# Mutating a nanobody against a heavy-metal-associated domain

Our target was a heavy-metal-associated domain-containing protein from Bacillota.

Target sequence: MKRVIEVEGMCCKRCAERAERKLCLLDGVTGAKANFKKGIIFVETTLPDEALAACVTSAGFTVKAIRERRGIFS

Starting nanobody, numbered sequentially rather than by an antibody scheme: QVQLQESGGGLVQAGGSLRLSCAASGRDFDDYDMGWFRQAPGKEREFVAAISDLGGRTNYADSVKGRFTISRDNAKNTVYLQMNSLKPEDTAVYYCAAQDIFTLSDTEYYWGQGTQVTVSS

Predicted starting complex, target first:
């Protein structure tokens, strides 16, 4: 399942890399990409929103929203 | 923003093959899921095939499975559709589509201008 996470506080490339690294350590995450300029994290995972939010918050960022990303594959 | 240009369409006999290309201009091509859609006269645009941003996942409409193959070359900013065993029912304008993986919109796609494929019996 593809999710997008809107965040605040992810203001540089190293912040984006930290977010990606922490998310990829979670069991059930098969991919993560972060774009600090857009304030968006893309995650491929089966985990619930609450687990994703906890991980992102522990990395030092504020979660504004999490949504399932549909689109060209749905 | 990304701009898309399709090529490779034409007239072909049933049973024949064509290869479509979609050249993307702009930055960050590897941040886009890519797809092909088609629209026959009097019909709605329909999904044909999709490929994920890095190429690890593909999906096909049932009507083209086993005959069409989508692929991408991120170094060349290009998506391909190999179409084999073509049927008259495949006659349509084929459109390349791109979706930014970071978008908050489920329905916002970038579209090419389309390339005509005509399959004669």

Every structure and every effect on binding described here was computed, not measured.

## 1. N59→V + Q99→R + L104→W

We began with three mutations in the nanobody. In CDR2, N59 had rested against target F73. In CDR3, Q99 had lain along target R69 and hydrogen-bonded to the backbone of target I72, while L104 had covered target E6 and I40.

The calculation disfavored this mutant, so the starting sequence remained our working design. V59 still met target F73, and W104 reached further, to target V4, A65 and R67. But R99 put a positive charge beside target R69, and that repulsion may have outweighed the added contact.

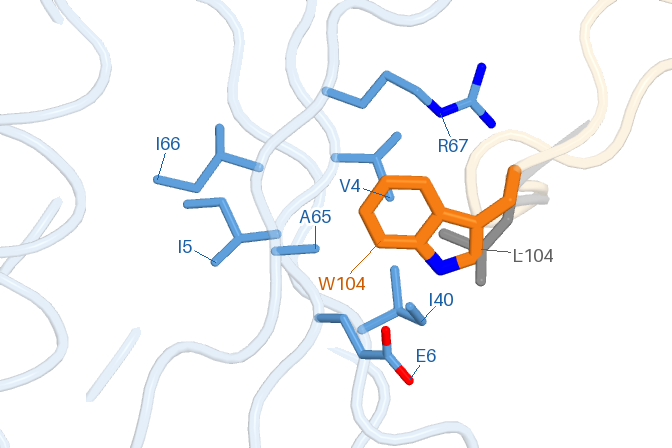
The L104→W site, with the old side chain in gray, the new one in orange, and target residues including V4, E6, I40 and R67 in blue. In every panel, a dashed line is a polar contact in that particular model; only those that persist from model to model count as bonds in the text.

## 2. S52→T + R57→E + F102→S

In the binder's CDR2, S52 had touched target F73, and R57 had sat near the like charge of target K2. In CDR3, F102 had spread across the target's strands at K33, A34, N35, I40 and F42.

This combination was strongly disfavored. No reliable pose emerged, so we had no new contacts to inspect. Losing the large aromatic ring was a plausible cause, though either of the other mutations could have contributed.

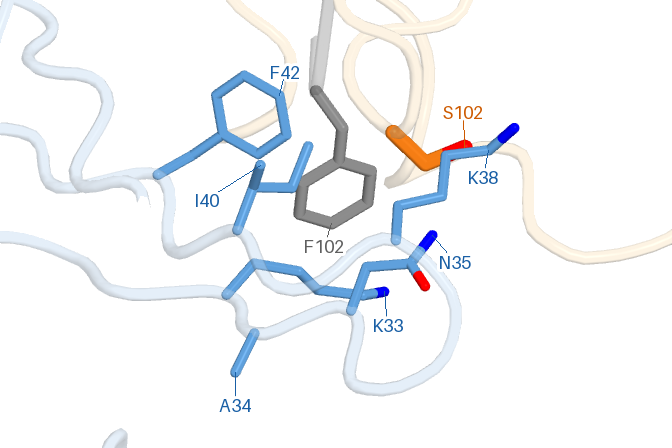
F102→S, shown with target K33, N35, I40 and F42.

## 3. D33→G + I51→V + F102→G

Binder D33, in CDR1, had formed salt bridges with target K2 and R69 and leaned on target F73. Binder I51 had only grazed that same ring, and F102 had occupied its patch on the strands.

The calculation came out heavily against the mutant and could not place it with confidence. Glycine offers neither a charge nor a packing surface, so two anchors had probably gone at once.

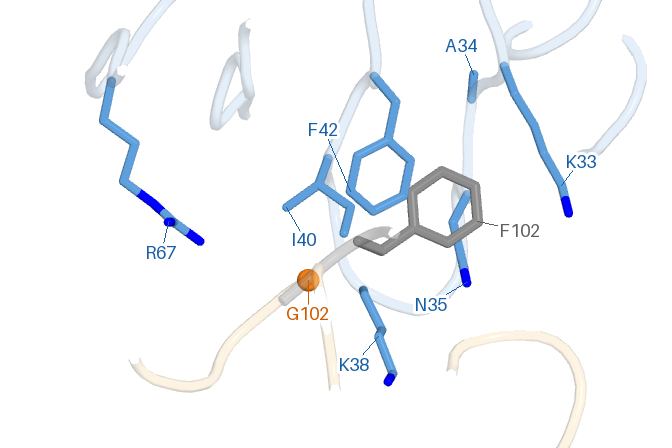
F102→G beside the target patch around K33, N35, I40 and F42.

## 4. G55→R

Next came a single mutation in CDR2, where G55 had made no lasting contact with the target.

It was favored by the calculation, and the mutant became the working design. R55 hydrogen-bonded to the backbone of target T30, and neighboring L54 settled against target G31. Meanwhile, target F73 left binder S52 and N59 for the framework rings F37 and F47, and binder R57 was no longer close to target K2. The benefit may have come as much from this rearrangement as from the new hydrogen bond.

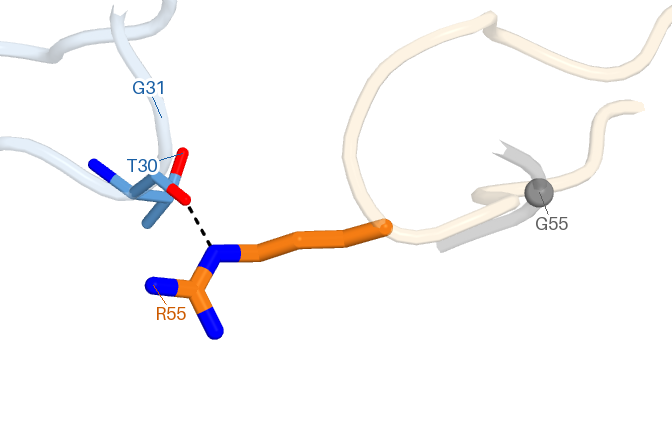
G55→R near target T30 and G31, with the old binder laid onto the new pose.

## 5. D106→P

In this new pose, D106 of CDR3 had only brushed target R70.

Proline was disfavored, and we kept the aspartate. P106 made the same marginal contact, while binder N59 lost a hydrogen bond to the backbone of target F73. Proline restricts the backbone, and here it may have constrained the loop without gaining anything in return.

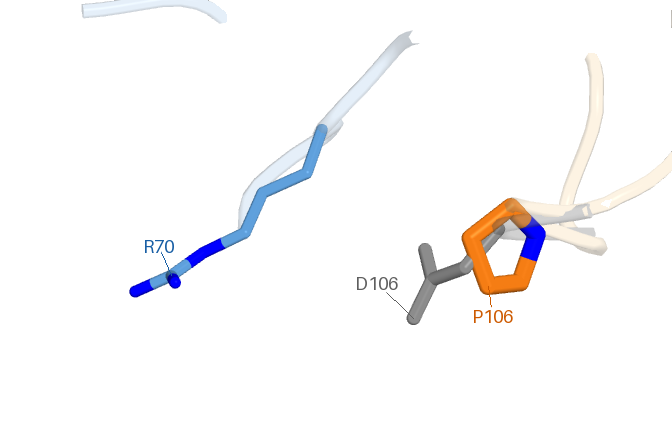
D106→P next to target R70.

## 6. Q99→E

This mutation put a charge on a side chain of nearly unchanged shape. Binder Q99 had been lying against target R69.

The calculation disfavored glutamate. Yet the contacts looked attractive: E99 formed a salt bridge with target R69, touched target G71 and F73, and hydrogen-bonded to the backbone of target I72. Binder N59 did lose its backbone hydrogen bond. Perhaps stripping water from a carboxylate cost more than the salt bridge repaid.

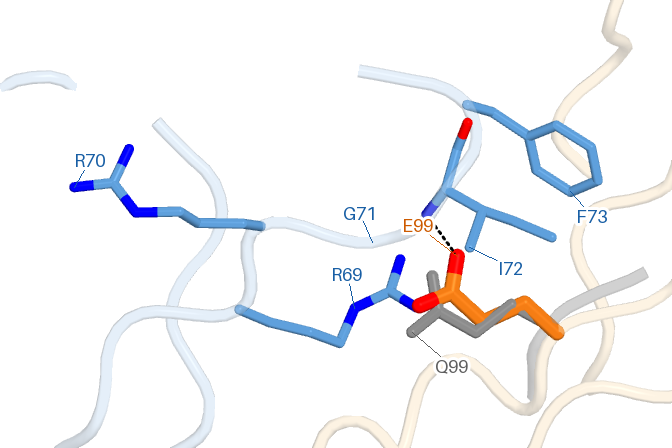
Q99→E against the target stretch from R69 to F73.

## 7. G35→D

Binder G35, at the end of CDR1, had been just within reach of target F73.

This mutant was disfavored as well. D35 found no steady partner, and target F73 lost its contacts with binder D33, A50 and N59. A charged group was probably a poor neighbor for that nonpolar ring.

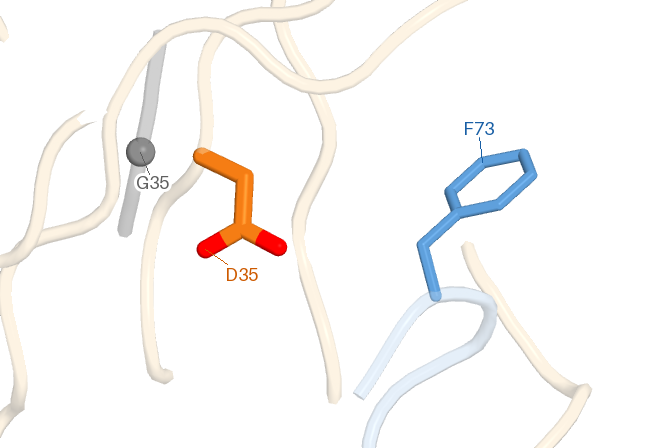
G35→D beside target F73.

## 8. Y109→A

Y109, late in CDR3, had pressed against target I72 and hydrogen-bonded to its backbone.

The calculation favored alanine, and the mutation joined G55→R in the working design. A109 still touched target I72, and binder Q99 now packed against target G71 and I72 and took over the bonding to that backbone. Removing the bulky ring may have let the target's tail settle closer to the glutamine.

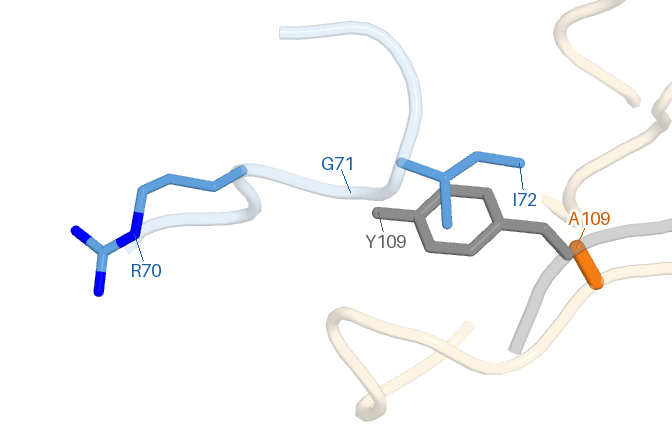
Y109→A with target R70, G71 and I72.

## 9. D100→G + F102→L + T103→P

Here three CDR3 residues changed together. D100 had paired with target K38 and used its backbone to hydrogen-bond to target R69. F102 had covered the strands, and T103 had skimmed target V4 and R69.

The result was strongly disfavored, with no trustworthy pose. A flexible glycine and a rigid proline could have reshaped the loop, and leucine may have been a poor substitute for the ring. We could not separate these effects.

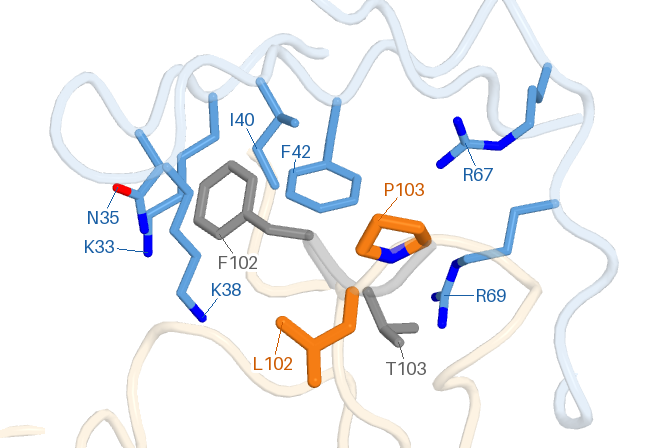
F102→L + T103→P, with target residues including K33, I40, F42 and R69.

## 10. Q99→F

By now binder Q99 was nestled against target G71 and I72, with a hydrogen bond to the latter's backbone.

Phenylalanine was disfavored by a wide margin. It still touched target I72, but its side chain could not make that hydrogen bond. Binder F37 and F47 also lost target F73, and R55 lost its bond to target T30. The larger ring seemed to have disturbed the whole arrangement.

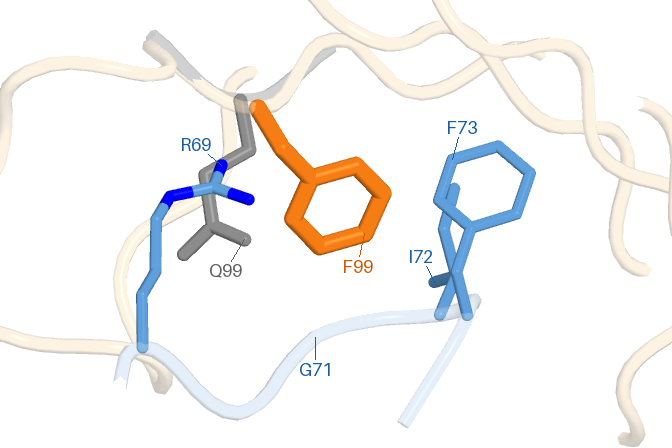
Q99→F among target R69, G71, I72 and F73.

## 11. D30→S + D100→S + D106→P

This mutant replaced three binder aspartates. D30 had hydrogen-bonded through its backbone to target K33. D100 had held its salt bridge to target K38 and its backbone bond to target R69, and D106 had lightly touched target R70, G71 and I72.

The calculation favored the trio, and all three were carried forward. S30 hydrogen-bonded to target K33, and S100 kept the backbone bond while giving up the salt bridge. P106 packed against target R70 and made a backbone-to-backbone hydrogen bond with target I72.

That same proline had been disfavored alone in mutant 5. Its effect may have depended on the serines or on Y109→A, or the serines may have supplied the gain themselves.

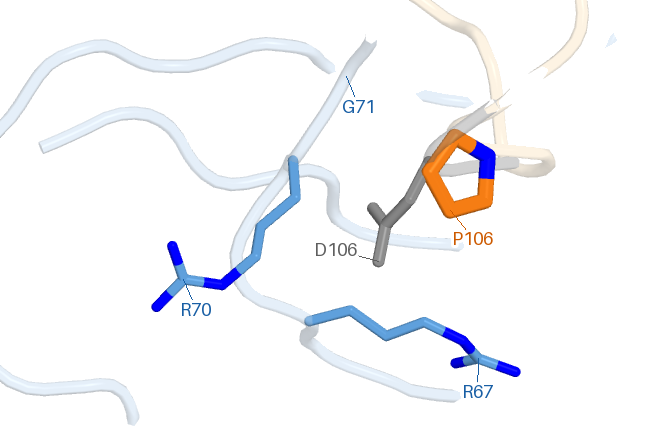
D106→P with target R67, R70 and G71.

## 12. G35→T

We returned to binder G35, still in glancing contact with target F73.

Threonine was heavily disfavored by the calculation. It did pack against that ring, but binder A50 lost its contact with target F73, and Q99 stopped packing against target I72. With both a charged and a neutral replacement disfavored, the likely lesson was that glycine left room the target needed.

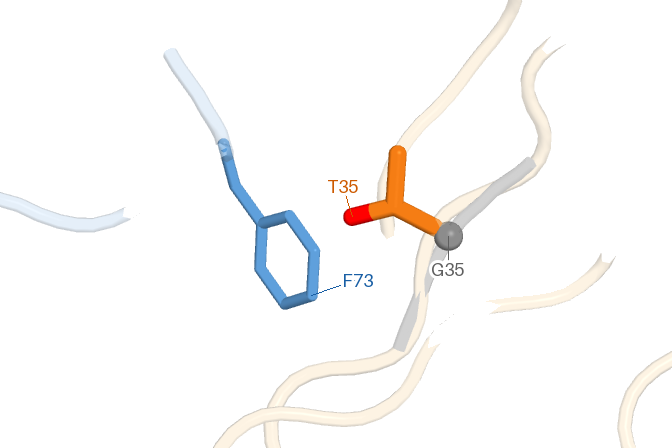
G35→T next to target F73.

## 13. A109→M

Binder A109 had been resting against target I72.

The calculation strongly disfavored the longer side chain. M109 reached both I72 and F73 of the target, but binder F47 lost its packing on target F73, and binder Q99 and W111 lost theirs on target I72. Methionine probably crowded the tail, as tyrosine may have done before it.

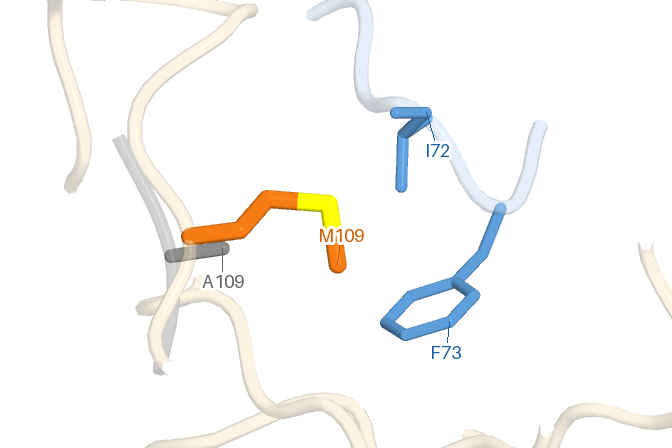
A109→M beside target I72 and F73.

## 14. F102→Y

This mutation added a hydroxyl to binder F102, which had lain over target K33, A34, N35, I40 and F42.

The calculation was essentially indifferent, so phenylalanine stayed. Tyrosine preserved those contacts and also reached target K38. The shared aromatic ring was apparently doing the work.

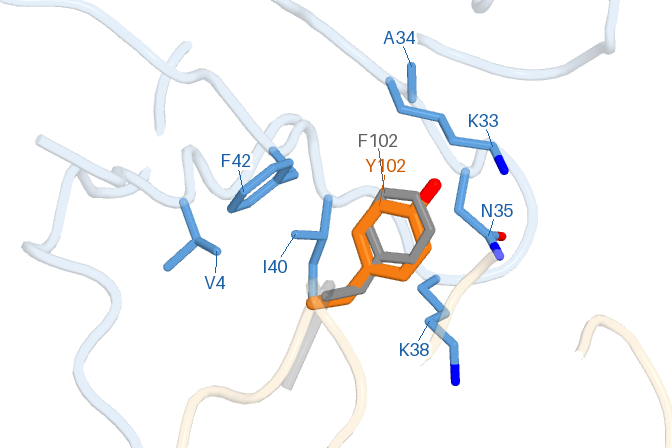
F102→Y with target K33, N35, K38, I40 and F42.

## 15. T103→E

Binder T103 had made only faint contact with target V4, R69 and R70.

Glutamate was neither favored nor disfavored to any clear degree, and the working design stood. Despite the arginines nearby, E103 formed no salt bridge and merely grazed target R69. The side chain was probably too peripheral to matter much.

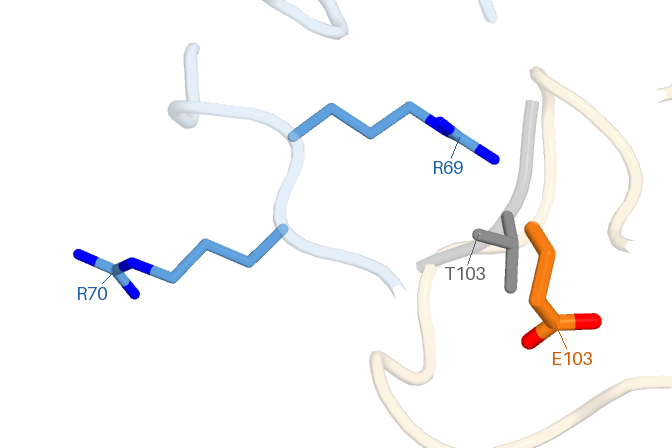
T103→E near target R69 and R70.

## 16. I101→D

In CDR3, I101 had packed against target K33 and F42, with its backbone hydrogen-bonded to target R69.

This mutation was sharply disfavored. D101 made salt bridges with target K33 and R69 and still touched target F42, but the backbone bond disappeared, as did the bond from binder S30 to target K33. As at position 99, new ion pairs were not enough. This site likely preferred a hydrophobic side chain against the aromatic ring and the lysine's hydrocarbon stem.

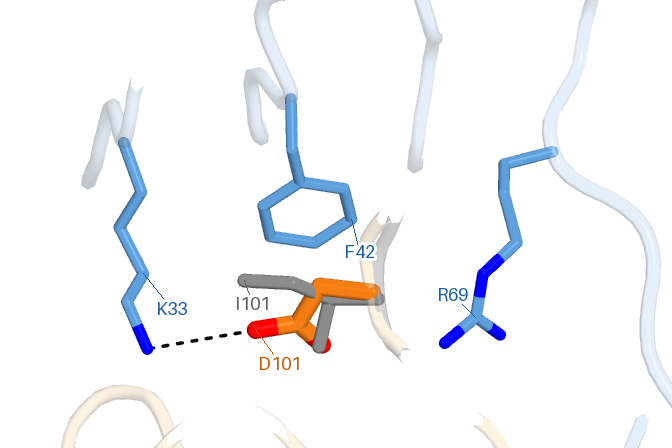
I101→D among target K33, F42 and R69.

## 17. S100→N

Binder S100 had engaged target R69 through a backbone hydrogen bond.

The calculation disfavored asparagine. That bond survived, although binder L54 lost contact with target K33. The local contacts did not explain the result.

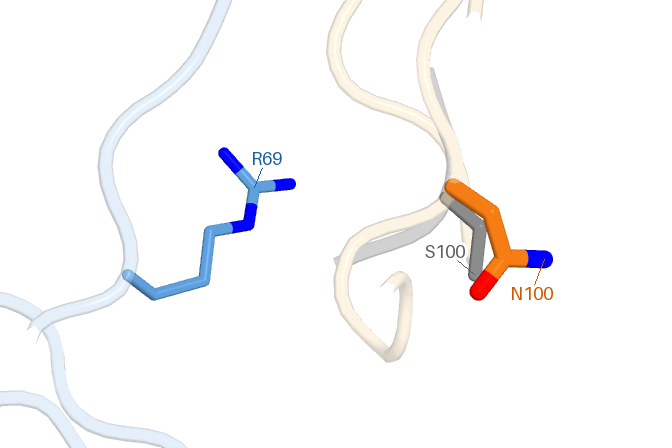
S100→N beside target R69.

## 18. F102→Y + L104→I + T107→L

Within CDR3, F102 had covered its usual patch, L104 had sat on target E6 and I40, and T107 had scarcely reached target I72.

Together, these mutations were strongly disfavored. Y102 lost target K33 and A34, I104 shifted to target V4, R67 and R69, and L107 had no stable partner. Binder D33 also lost its salt bridge to target K2. Since tyrosine alone had been neutral, suspicion fell on the other two mutations, or on the combination.

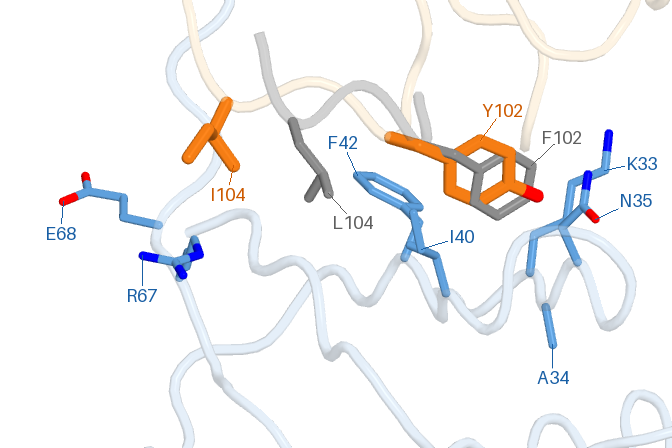
F102→Y + L104→I, with target residues including K33, I40, F42, R67 and R69.

## The resulting design and what the predictions favored

The best design was mutant 11, carrying D30→S + G55→R + D100→S + D106→P + Y109→A. The calculation favored it strongly over the starting nanobody.

Final sequence: QVQLQESGGGLVQAGGSLRLSCAASGRDFSDYDMGWFRQAPGKEREFVAAISDLRGRTNYADSVKGRFTISRDNAKNTVYLQMNSLKPEDTAVYYCAAQSIFTLSPTEAYWGQGTQVTVSS

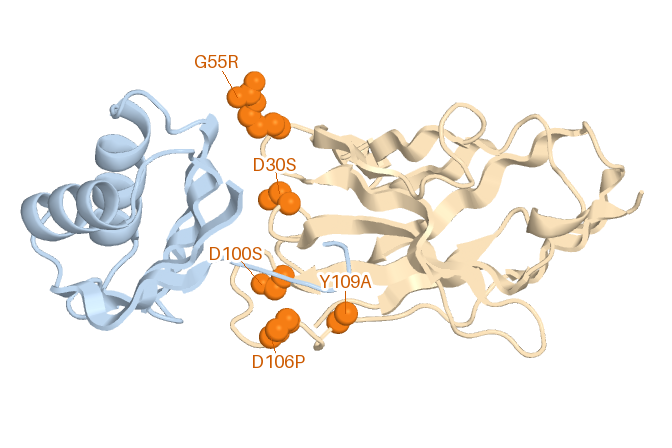
The whole final complex, with the target in pale blue, the binder in pale orange, and side chains that differ from the start as orange spheres.

So what did this target want? On its strands, the predictions favored nonpolar cover from CDR3: a hydrophobic residue at 101 against target K33 and F42, and an aromatic ring at 102, either phenylalanine or tyrosine. Leucine stayed at 104, though its alternatives were tested only in combinations. From CDR2, L54 and R55 extended the interface toward target T30 and G31.

For the target's tail, the predictions favored a roomy hydrophobic cradle. Binder F37, F47, A50, A97 and W111 surrounded target I72 and F73, with glycine at 35 and alanine at 109 apparently leaving the space. A neutral glutamine at 99 bonded to the tail's backbone, as did P106, which was favored only in company with serines at 30 and 100. Binder D31 and D33 supplied the salt bridges, the first to target K33 and the second to target K2 and R69.

The predictions argued against adding bulk at binder positions 35 or 109, replacing Q99, or putting an acid at 35, 99 or 101, and every mutant without a ring at 102 fared badly. Even on this lysine- and arginine-rich surface, they favored preserving nonpolar packing and backbone hydrogen bonds over adding salt bridges.